The surface that the binder covered was mostly helical, rich in methionine and glutamine, and bordered by loops and charged side chains. It belonged to the bacterial nucleoid-associated protein GX138_07525, although the sequence used may represent just one domain.

The target sequence was: MRGGRNKGFPRSGGNNMQQLLKQAQKMQEQMQTDMVRLEEEMKVKTVEASVGGGAVTVVFNGQRELVDLQIQPEVIDPEDTEMLQDLLTAAINEGLRQAKEMYDQEMEKVSGSLKMPGGIF

The starting design, a minibinder of 67 residues, was: DRPLSEEQLRFMAEFYFSFFIEVLRENGEEGLLEELMRLLVESMPNPEEGRKIFRIFRRLLRRYRSQ

Computed backbone of the complex, before any changes:
Amino acid sequence: MRGGRNKGFPRSGGNNMQQLLKQAQKMQEQMQTDMVRLEEEMKVKTVEASVGGGAVTVVFNGQRELVDLQIQPEVIDPEDTEMLQDLLTAAINEGLRQAKEMYDQEMEKVSGSLKMPGGIF
Amino acid sequence: DRPLSEEQLRFMAEFYFSFFIEVLRENGEEGLLEELMRLLVESMPNPEEGRKIFRIFRRLLRRYRSQ
Repeated sequence: MRGGRNKGFPRSGGNNMQQLLKQAQKMQEQMQTDMVRLEEEMKVKTVEASVGGGAVTVVFNGQRELVDLQIQPEVIDPEDTEMLQDLLTAAINEGLRQAKEMYDQEMEKVSGSLKMPGGIF
Repeated sequence: DRPLSEEQLRFMAEFYFSFFIEVLRENGEEGLLEELMRLLVESMPNPEEGRKIFRIFRRLLRRYRSQ
């Protein structure tokens, strides 16, 4: 008997809560799948940073692992090791910053796609 | 079946918090938020990860209530 109920709104919090829980569990499974895929992609996607006009170039992957390092011979001077150390430090820090930025941007895409599902309301 | 990183666990907790608070607020049922999250994490296949997510979620909830 369906008389006397609110128009178009669910009346039972228990049924609404169970449906919400099931929807959240489904979104959890999709997010875990996407995050596993993201981690795999971040192992192979790279960013490149150069300092000193190309004197030092570093390549990091999205897991913030250094995967390549190039030093032009012109900056290898045994009598000025501090210059090389400064160039390396600057390149590494910039590479790490870019790698973190790439990871954060890709993670935001995962969150954003889940935050805008149609018809959640 | 790789374990989730700390960053992934934090993102999951933040996602669940945003999702549940948005839906529950629109239905006037914000009081059920913690119980729903507890039920969700108890259903996870890895209980260690569920416990970590729940701890992060409770931090978010505390901040939300305190503004």

All the structures and binding effects described here were predicted by computation, and none was measured. A script chose the replacements, always in the binder, and made each variant from the best design so far, the current lead. At first that was the starting design, which could not be placed reliably on the target.

The first variant changed Glu22 to His and Glu26 to Lys, and the pair was predicted to be tolerated. Both replacements removed negative charge from the binder's first helix. The binding arrangement remained uncertain, so there were no dependable contacts to interpret, and the starting design stayed the current lead.

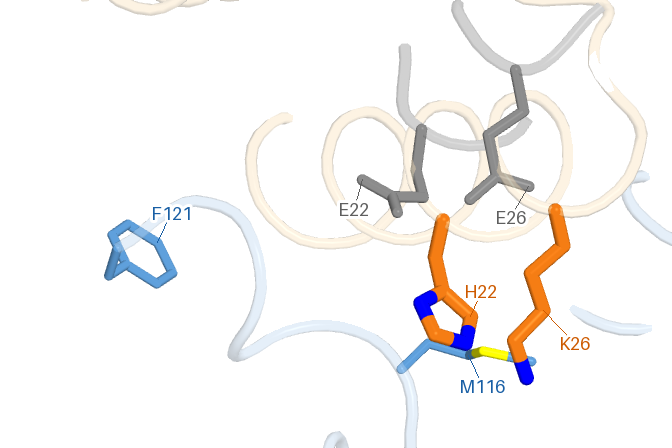
Glu22 to His and Glu26 to Lys are shown with target Met116 and Phe121, with old side chains gray, new ones orange and target residues blue. Dashes in these pictures mark polar contacts in a single prediction; the text goes by what most predictions agree on, which may be fewer bonds.

With Leu4 to Pro, Phe19 to Tyr and Glu29 to Trp, predicted affinity decreased. Proline restricted the backbone of the binder's opening loop, tyrosine added a hydroxyl to the first helix, and tryptophan put bulk in the following loop. Neither design docked convincingly, so contacts could not explain the decline.

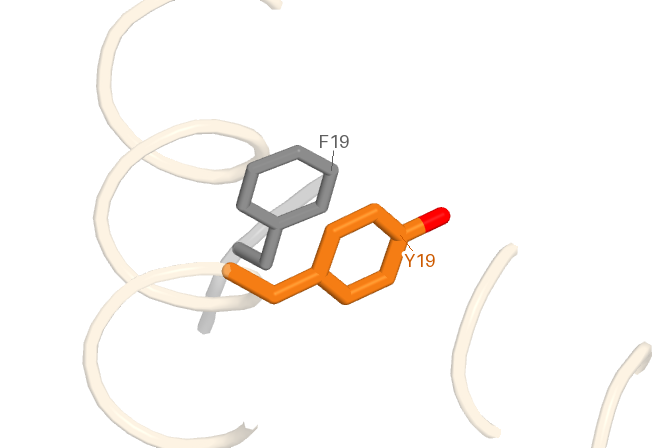
Phe19 to Tyr is shown with the old binder laid onto the new pose and no target residue close enough to draw.

Next came Gln8 to Ala and Phe15 to Met, which were predicted to be highly advantageous. The binder now took up a well-defined position, with its first helix setting Ala8 against target Glu39, and Met15 against target Met31 and Leu114. The small alanine may have let the helix approach more closely, or the flexible methionine may have eased its fit, but neither was tested alone. This variant became the current lead.

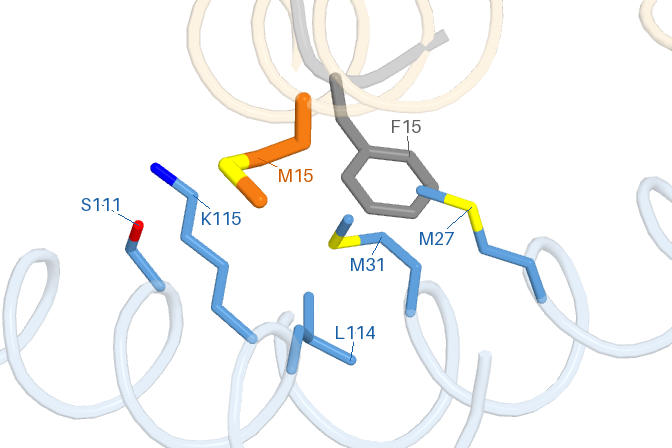
Phe15 to Met is shown among target Met27, Met31, Ser111, Leu114 and Lys115.

Changing Phe20 to Arg, Leu40 to Val and Glu49 to Asp was predicted to be severely damaging. In the current lead, Phe20 rested on target Ala24, Leu40 reached from the second helix to target Ala24, Gln25 and Gln28, and Glu49 grazed target Gln32. The variant had no reliable placement, perhaps because a new charge and a shorter side chain disrupted the nonpolar packing around target Ala24.

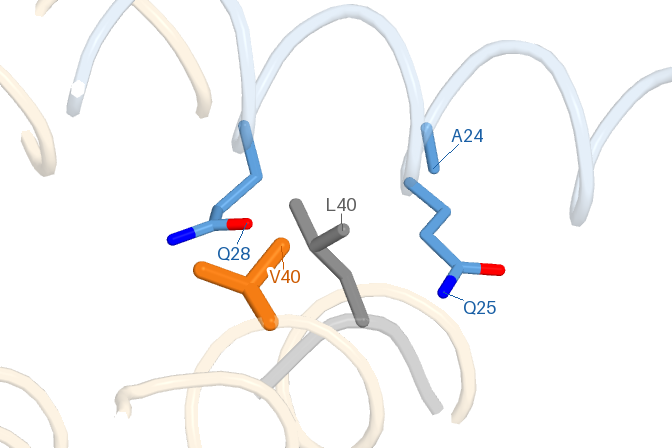
Leu40 to Val is shown beside target Ala24, Gln25 and Gln28.

Predicted affinity decreased sharply with Glu7 to Gln, Ala8 to Glu and Phe11 to Tyr. Glu7 had formed a salt bridge with target Arg64, Ala8 had faced target Glu39, and Phe11 had nestled among target Met31, Met35, Met107, Val110 and Ser111. The docking now became uncertain. Plausible causes included giving up the salt bridge, bringing two acids together and pushing a hydroxyl into a greasy patch.

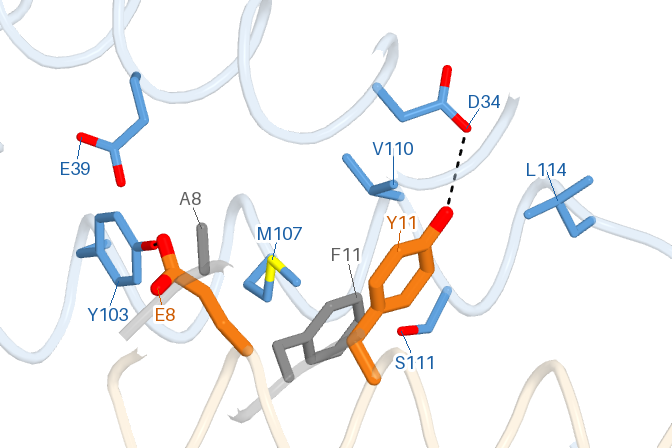
Phe11 to Tyr and Ala8 to Glu are shown with target residues including Glu39, Met107, Val110 and Ser111.

A variant carrying Phe11 to Asp, Met15 to Val and Glu29 to Asn was predicted to be harmless. Of the ring's partners, Asp11 kept only target Met107. Val15 held target Met31 and traded Leu114 for Ser111, while Asn29 lost a faint contact with target Asn16. Binder Pro45 newly met target Gln32, but the contacts did not really explain why losing the ring cost so little. The current lead was retained.

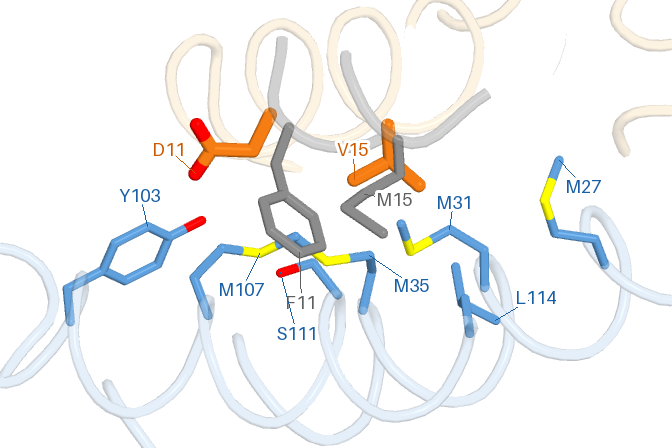
Phe11 to Asp and Met15 to Val are shown with target residues including Met31, Met35, Met107 and Ser111.

Leu4 to Phe, together with Leu32 to Gln, left predicted affinity about unchanged. Both loop positions kept their partners: target Met35, Val36 and Glu39 for position 4, and target Met17 for position 32. Nearby, target Glu39 lost its backbone hydrogen bond with binder Ser5 and its contact with binder Ala8, apparently at little net cost. Neither replacement was carried forward.

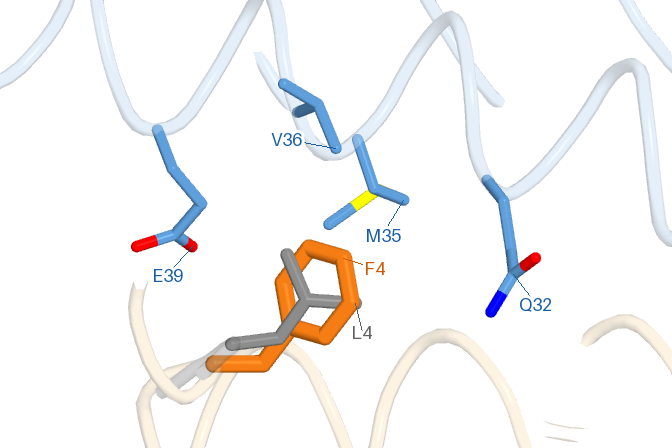
Leu4 to Phe is shown against target Gln32, Met35, Val36 and Glu39.

The combination of Leu4 to Val and Glu29 to Phe was predicted to be very harmful. Leu4 had spanned target Met35, Val36 and Glu39, whereas Glu29 had only brushed target Asn16. Valine may have been too short to cover the leucine's patch, but without a trustworthy model of the complex, the new ring at position 29 remained a suspect too.

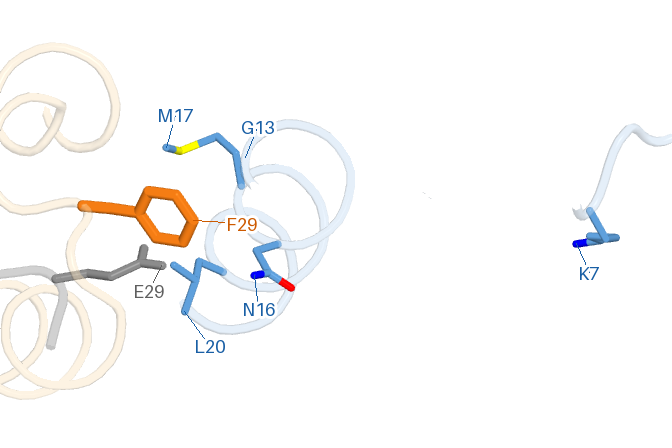
Glu29 to Phe is shown near target Lys7, Gly13, Asn16, Met17 and Leu20.

When Ser5 went to Lys, Glu29 to Thr and Leu32 to Val, predicted affinity decreased steeply. Ser5 had hydrogen-bonded to target Glu39 through both backbone and side chain, and the other two had lain by target Asn16 and Met17. No clear binding arrangement survived. Although lysine complements glutamate in charge, it may have been unable to reproduce serine's short-range geometry.

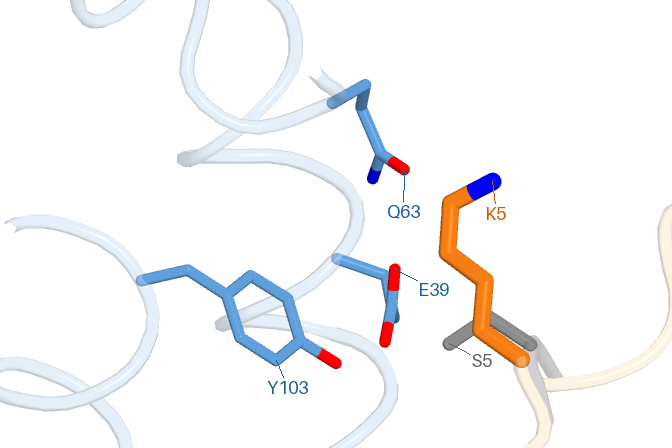
Ser5 to Lys is shown with target Glu39, Gln63 and Tyr103.

The next variant brought together Leu4 to Glu, Phe11 to His and Glu29 to Asp, and was predicted to be strongly damaging. The binder again lacked a settled position. Glutamate put a negative charge where leucine had covered target Met35, Val36 and the acidic Glu39, a likely mismatch. Losing Phe11 from the target's methionines was a less persuasive explanation, since a variant with aspartate there had been tolerated.

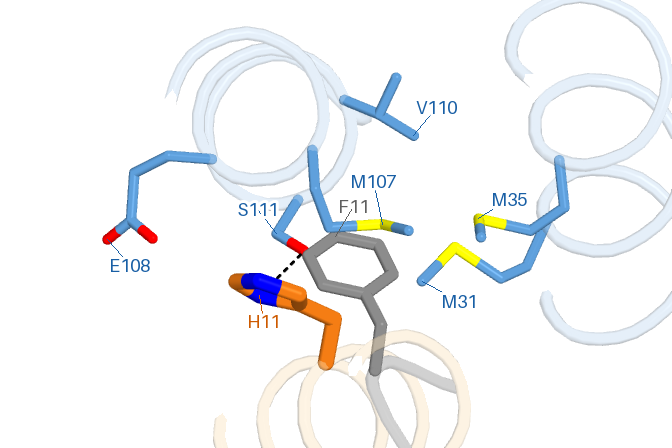
Phe11 to His is shown among target residues including Met31, Met35, Met107 and Ser111.

With Phe20 to Leu, Val23 to Gly and Asn27 to Met, predicted affinity increased. The two smaller residues only skimmed the patch at target Leu20 and Ala24 that their predecessors had covered. However, where Asn27 had lacked a steady partner, the binder's Met27 lay against target Asn16, Met17 and Leu20. Binder Leu24 and Glu29 also reached target Met17, although binder Leu36 let go of target Leu21. Extending the nonpolar contact to the end of the first helix may have outweighed the losses. All three replacements passed into the current lead.

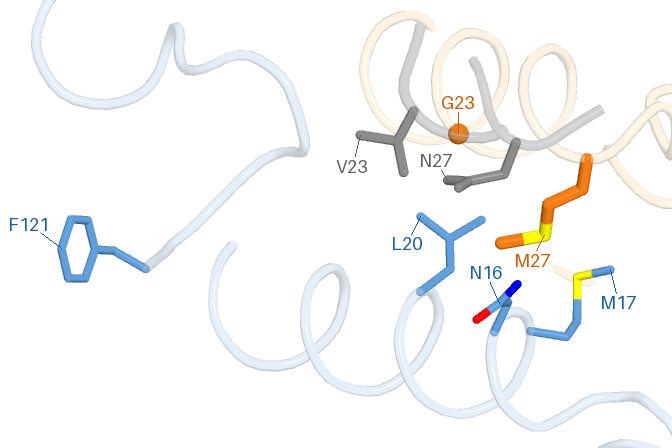
Asn27 to Met and Val23 to Gly are shown with target Asn16, Met17, Leu20 and Phe121.

Met15 to Phe, Glu22 to Arg and Leu32 to Asn were together predicted to be helpful. The restored phenylalanine kept target Met31 and Leu114 and added target Met27, Ser111 and Met116. Glu22 had made no lasting contact, but Arg22 lay along target Met116 and Pro117, which binder Phe19 now also reached as it left target Leu20. Asn32 stayed beside target Met17. Aromatic rings and arginine's long hydrocarbon stem suit such a nonpolar loop, so covering it probably contributed. This variant became the current lead.

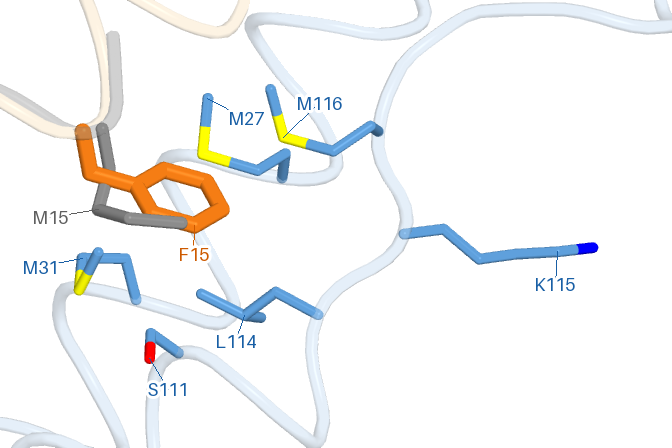
Met15 to Phe is shown among target Met27, Met31, Ser111, Leu114, Lys115 and Met116.

Pairing Leu4 to Phe with Asn32 to Ala was predicted to be harmful. Phe4 kept the leucine's partners, and Ala32 touched target Pro10 as well as Met17. Despite further gains elsewhere, target Glu39 lost its hydrogen bonds with binder Ser5 and its contact with binder Ala8. Unlike in the earlier Phe4 variant, the serine's side-chain bond went too, which might explain the different outcome.

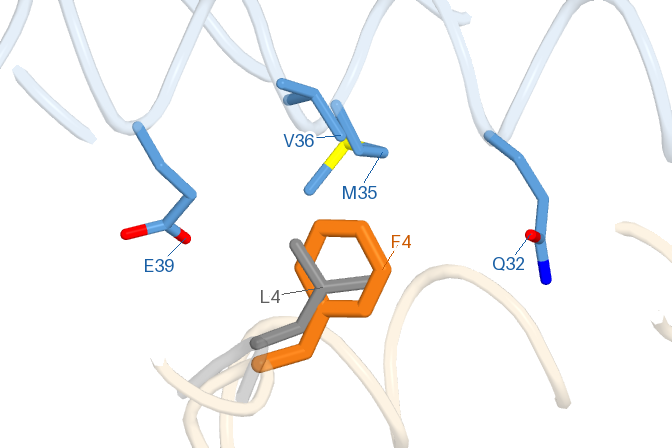
Leu4 to Phe is shown beside target Gln32, Met35, Val36 and Glu39.

Predicted affinity decreased when Leu4 to Phe was combined with Met12 to Gln and Glu29 to Ile. Phe4 occupied the same patch as before. Gln12 kept target Met31 and Met35 and added a hydrogen bond to target Gln32, while Ile29 added target Asn16 to Met17. These gains may have been outweighed as binder Ser5 again lost its bonds to target Glu39 and binder Glu7 left target Tyr103.

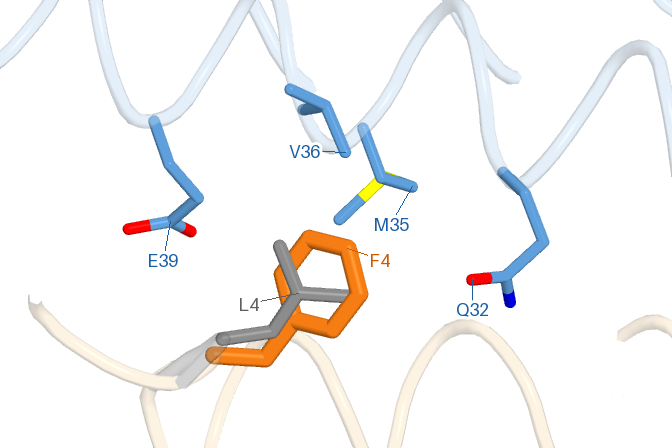
Leu4 to Phe is shown with target Gln32, Met35, Val36 and Glu39.

A variant with Leu4 to Phe, Phe15 to Glu and Leu39 to Arg was predicted to be damaging. Glu15 kept target Met31 and hydrogen-bonded to target Ser111, but gave up target Met27, Leu114 and Met116. Arg39 held target Leu21 and lost target Phe9. Phe4 retained its patch, while binder Ser5 and Ala8 parted from target Glu39. That separation, the charges placed on nonpolar surfaces, or both could have been responsible.

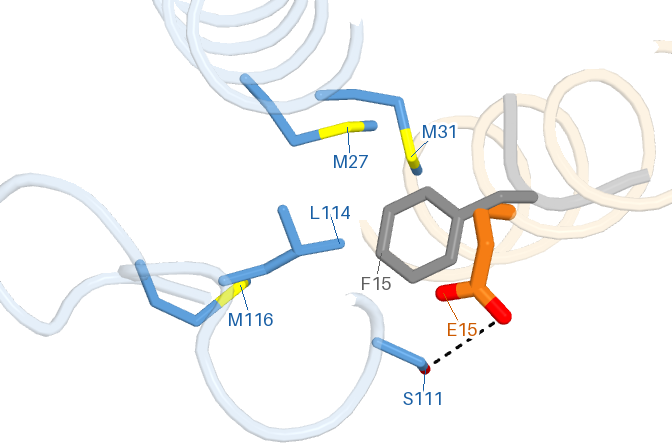
Phe15 to Glu is shown among target Met27, Met31, Ser111, Leu114 and Met116.

Changing Phe11 to Ala, Leu36 to Tyr and Glu49 to Asp greatly decreased predicted affinity. Ala11 reached only target Met107, Tyr36 lost target Phe9 while hydrogen-bonding to the backbone of target Met17, and Asp49 no longer grazed target Gln32. Binder Phe15 also slipped off target Ser111 and Met116, and binder Tyr16 off target Met27. Because position 11 had once shed its ring harmlessly, the cause may have been a combined shift of the interface involving the bulkier tyrosine.

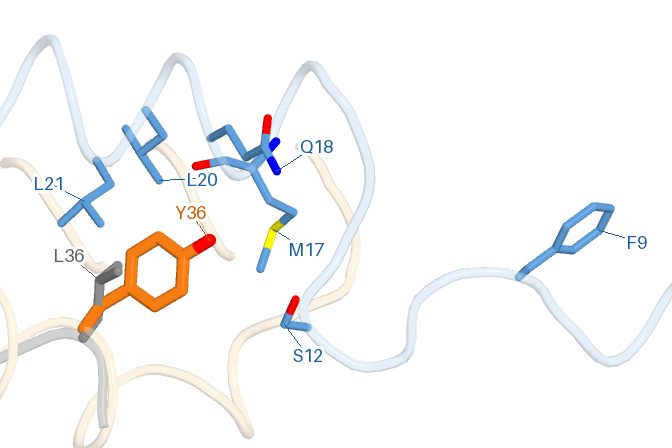
Leu36 to Tyr is shown near target residues including Phe9, Met17, Leu20 and Leu21.

The best design overall was therefore the variant that introduced Arg22 and Asn32, with a well-defined modelled interface and a predicted affinity far above that of the start. It carried Gln8 to Ala, Phe20 to Leu, Glu22 to Arg, Val23 to Gly, Asn27 to Met and Leu32 to Asn, with position 15 back at its original phenylalanine.

Its sequence was: DRPLSEEALRFMAEFYFSFLIRGLREMGEEGNLEELMRLLVESMPNPEEGRKIFRIFRRLLRRYRSQ

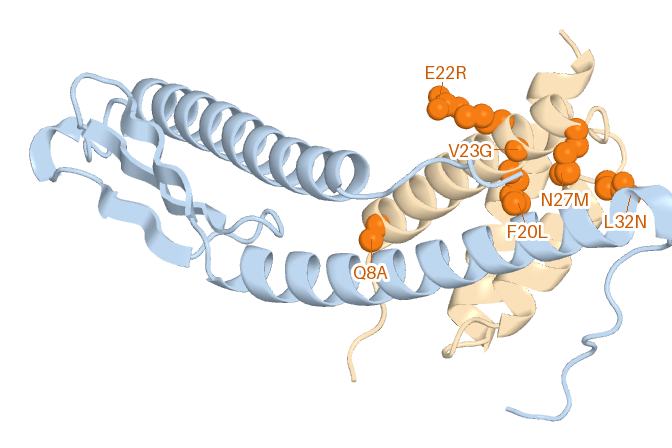
The whole final complex is shown with the target pale blue, the binder pale orange and the side chains that differ from the start as orange spheres.

So what did this target want from a binder? Since replacements always came in groups, the preferences at single positions remained inferences. Above all, the predictions favored a long, mostly nonpolar face on the first helix. Binder Phe11, Met12, Phe15 and Tyr16 covered the region around target Met27, Met31 and Met35, though the ring at position 11 was dispensable in one setting. Binder Phe19 and the long Arg22 covered target Met116 and Pro117, and binder Leu24 and Met27 reached target Met17 and Leu20. From the second helix, leucines at positions 36, 39 and 40 extended the interface from target Phe9 to Gln28.

At the charged edge, the predictions favored leucine at binder position 4, a hydrogen-bonding serine at 5 and a small alanine at 8, all around target Glu39, with an acid at position 7 for target Arg64. They disfavored variants that put acids beside target Glu39, shortened binder Leu4 or Leu40, or introduced charge at binder positions 15, 20 or 39. They also argued against trading the Ser5 side-chain hydrogen bond or broad nonpolar coverage for scattered new contacts elsewhere.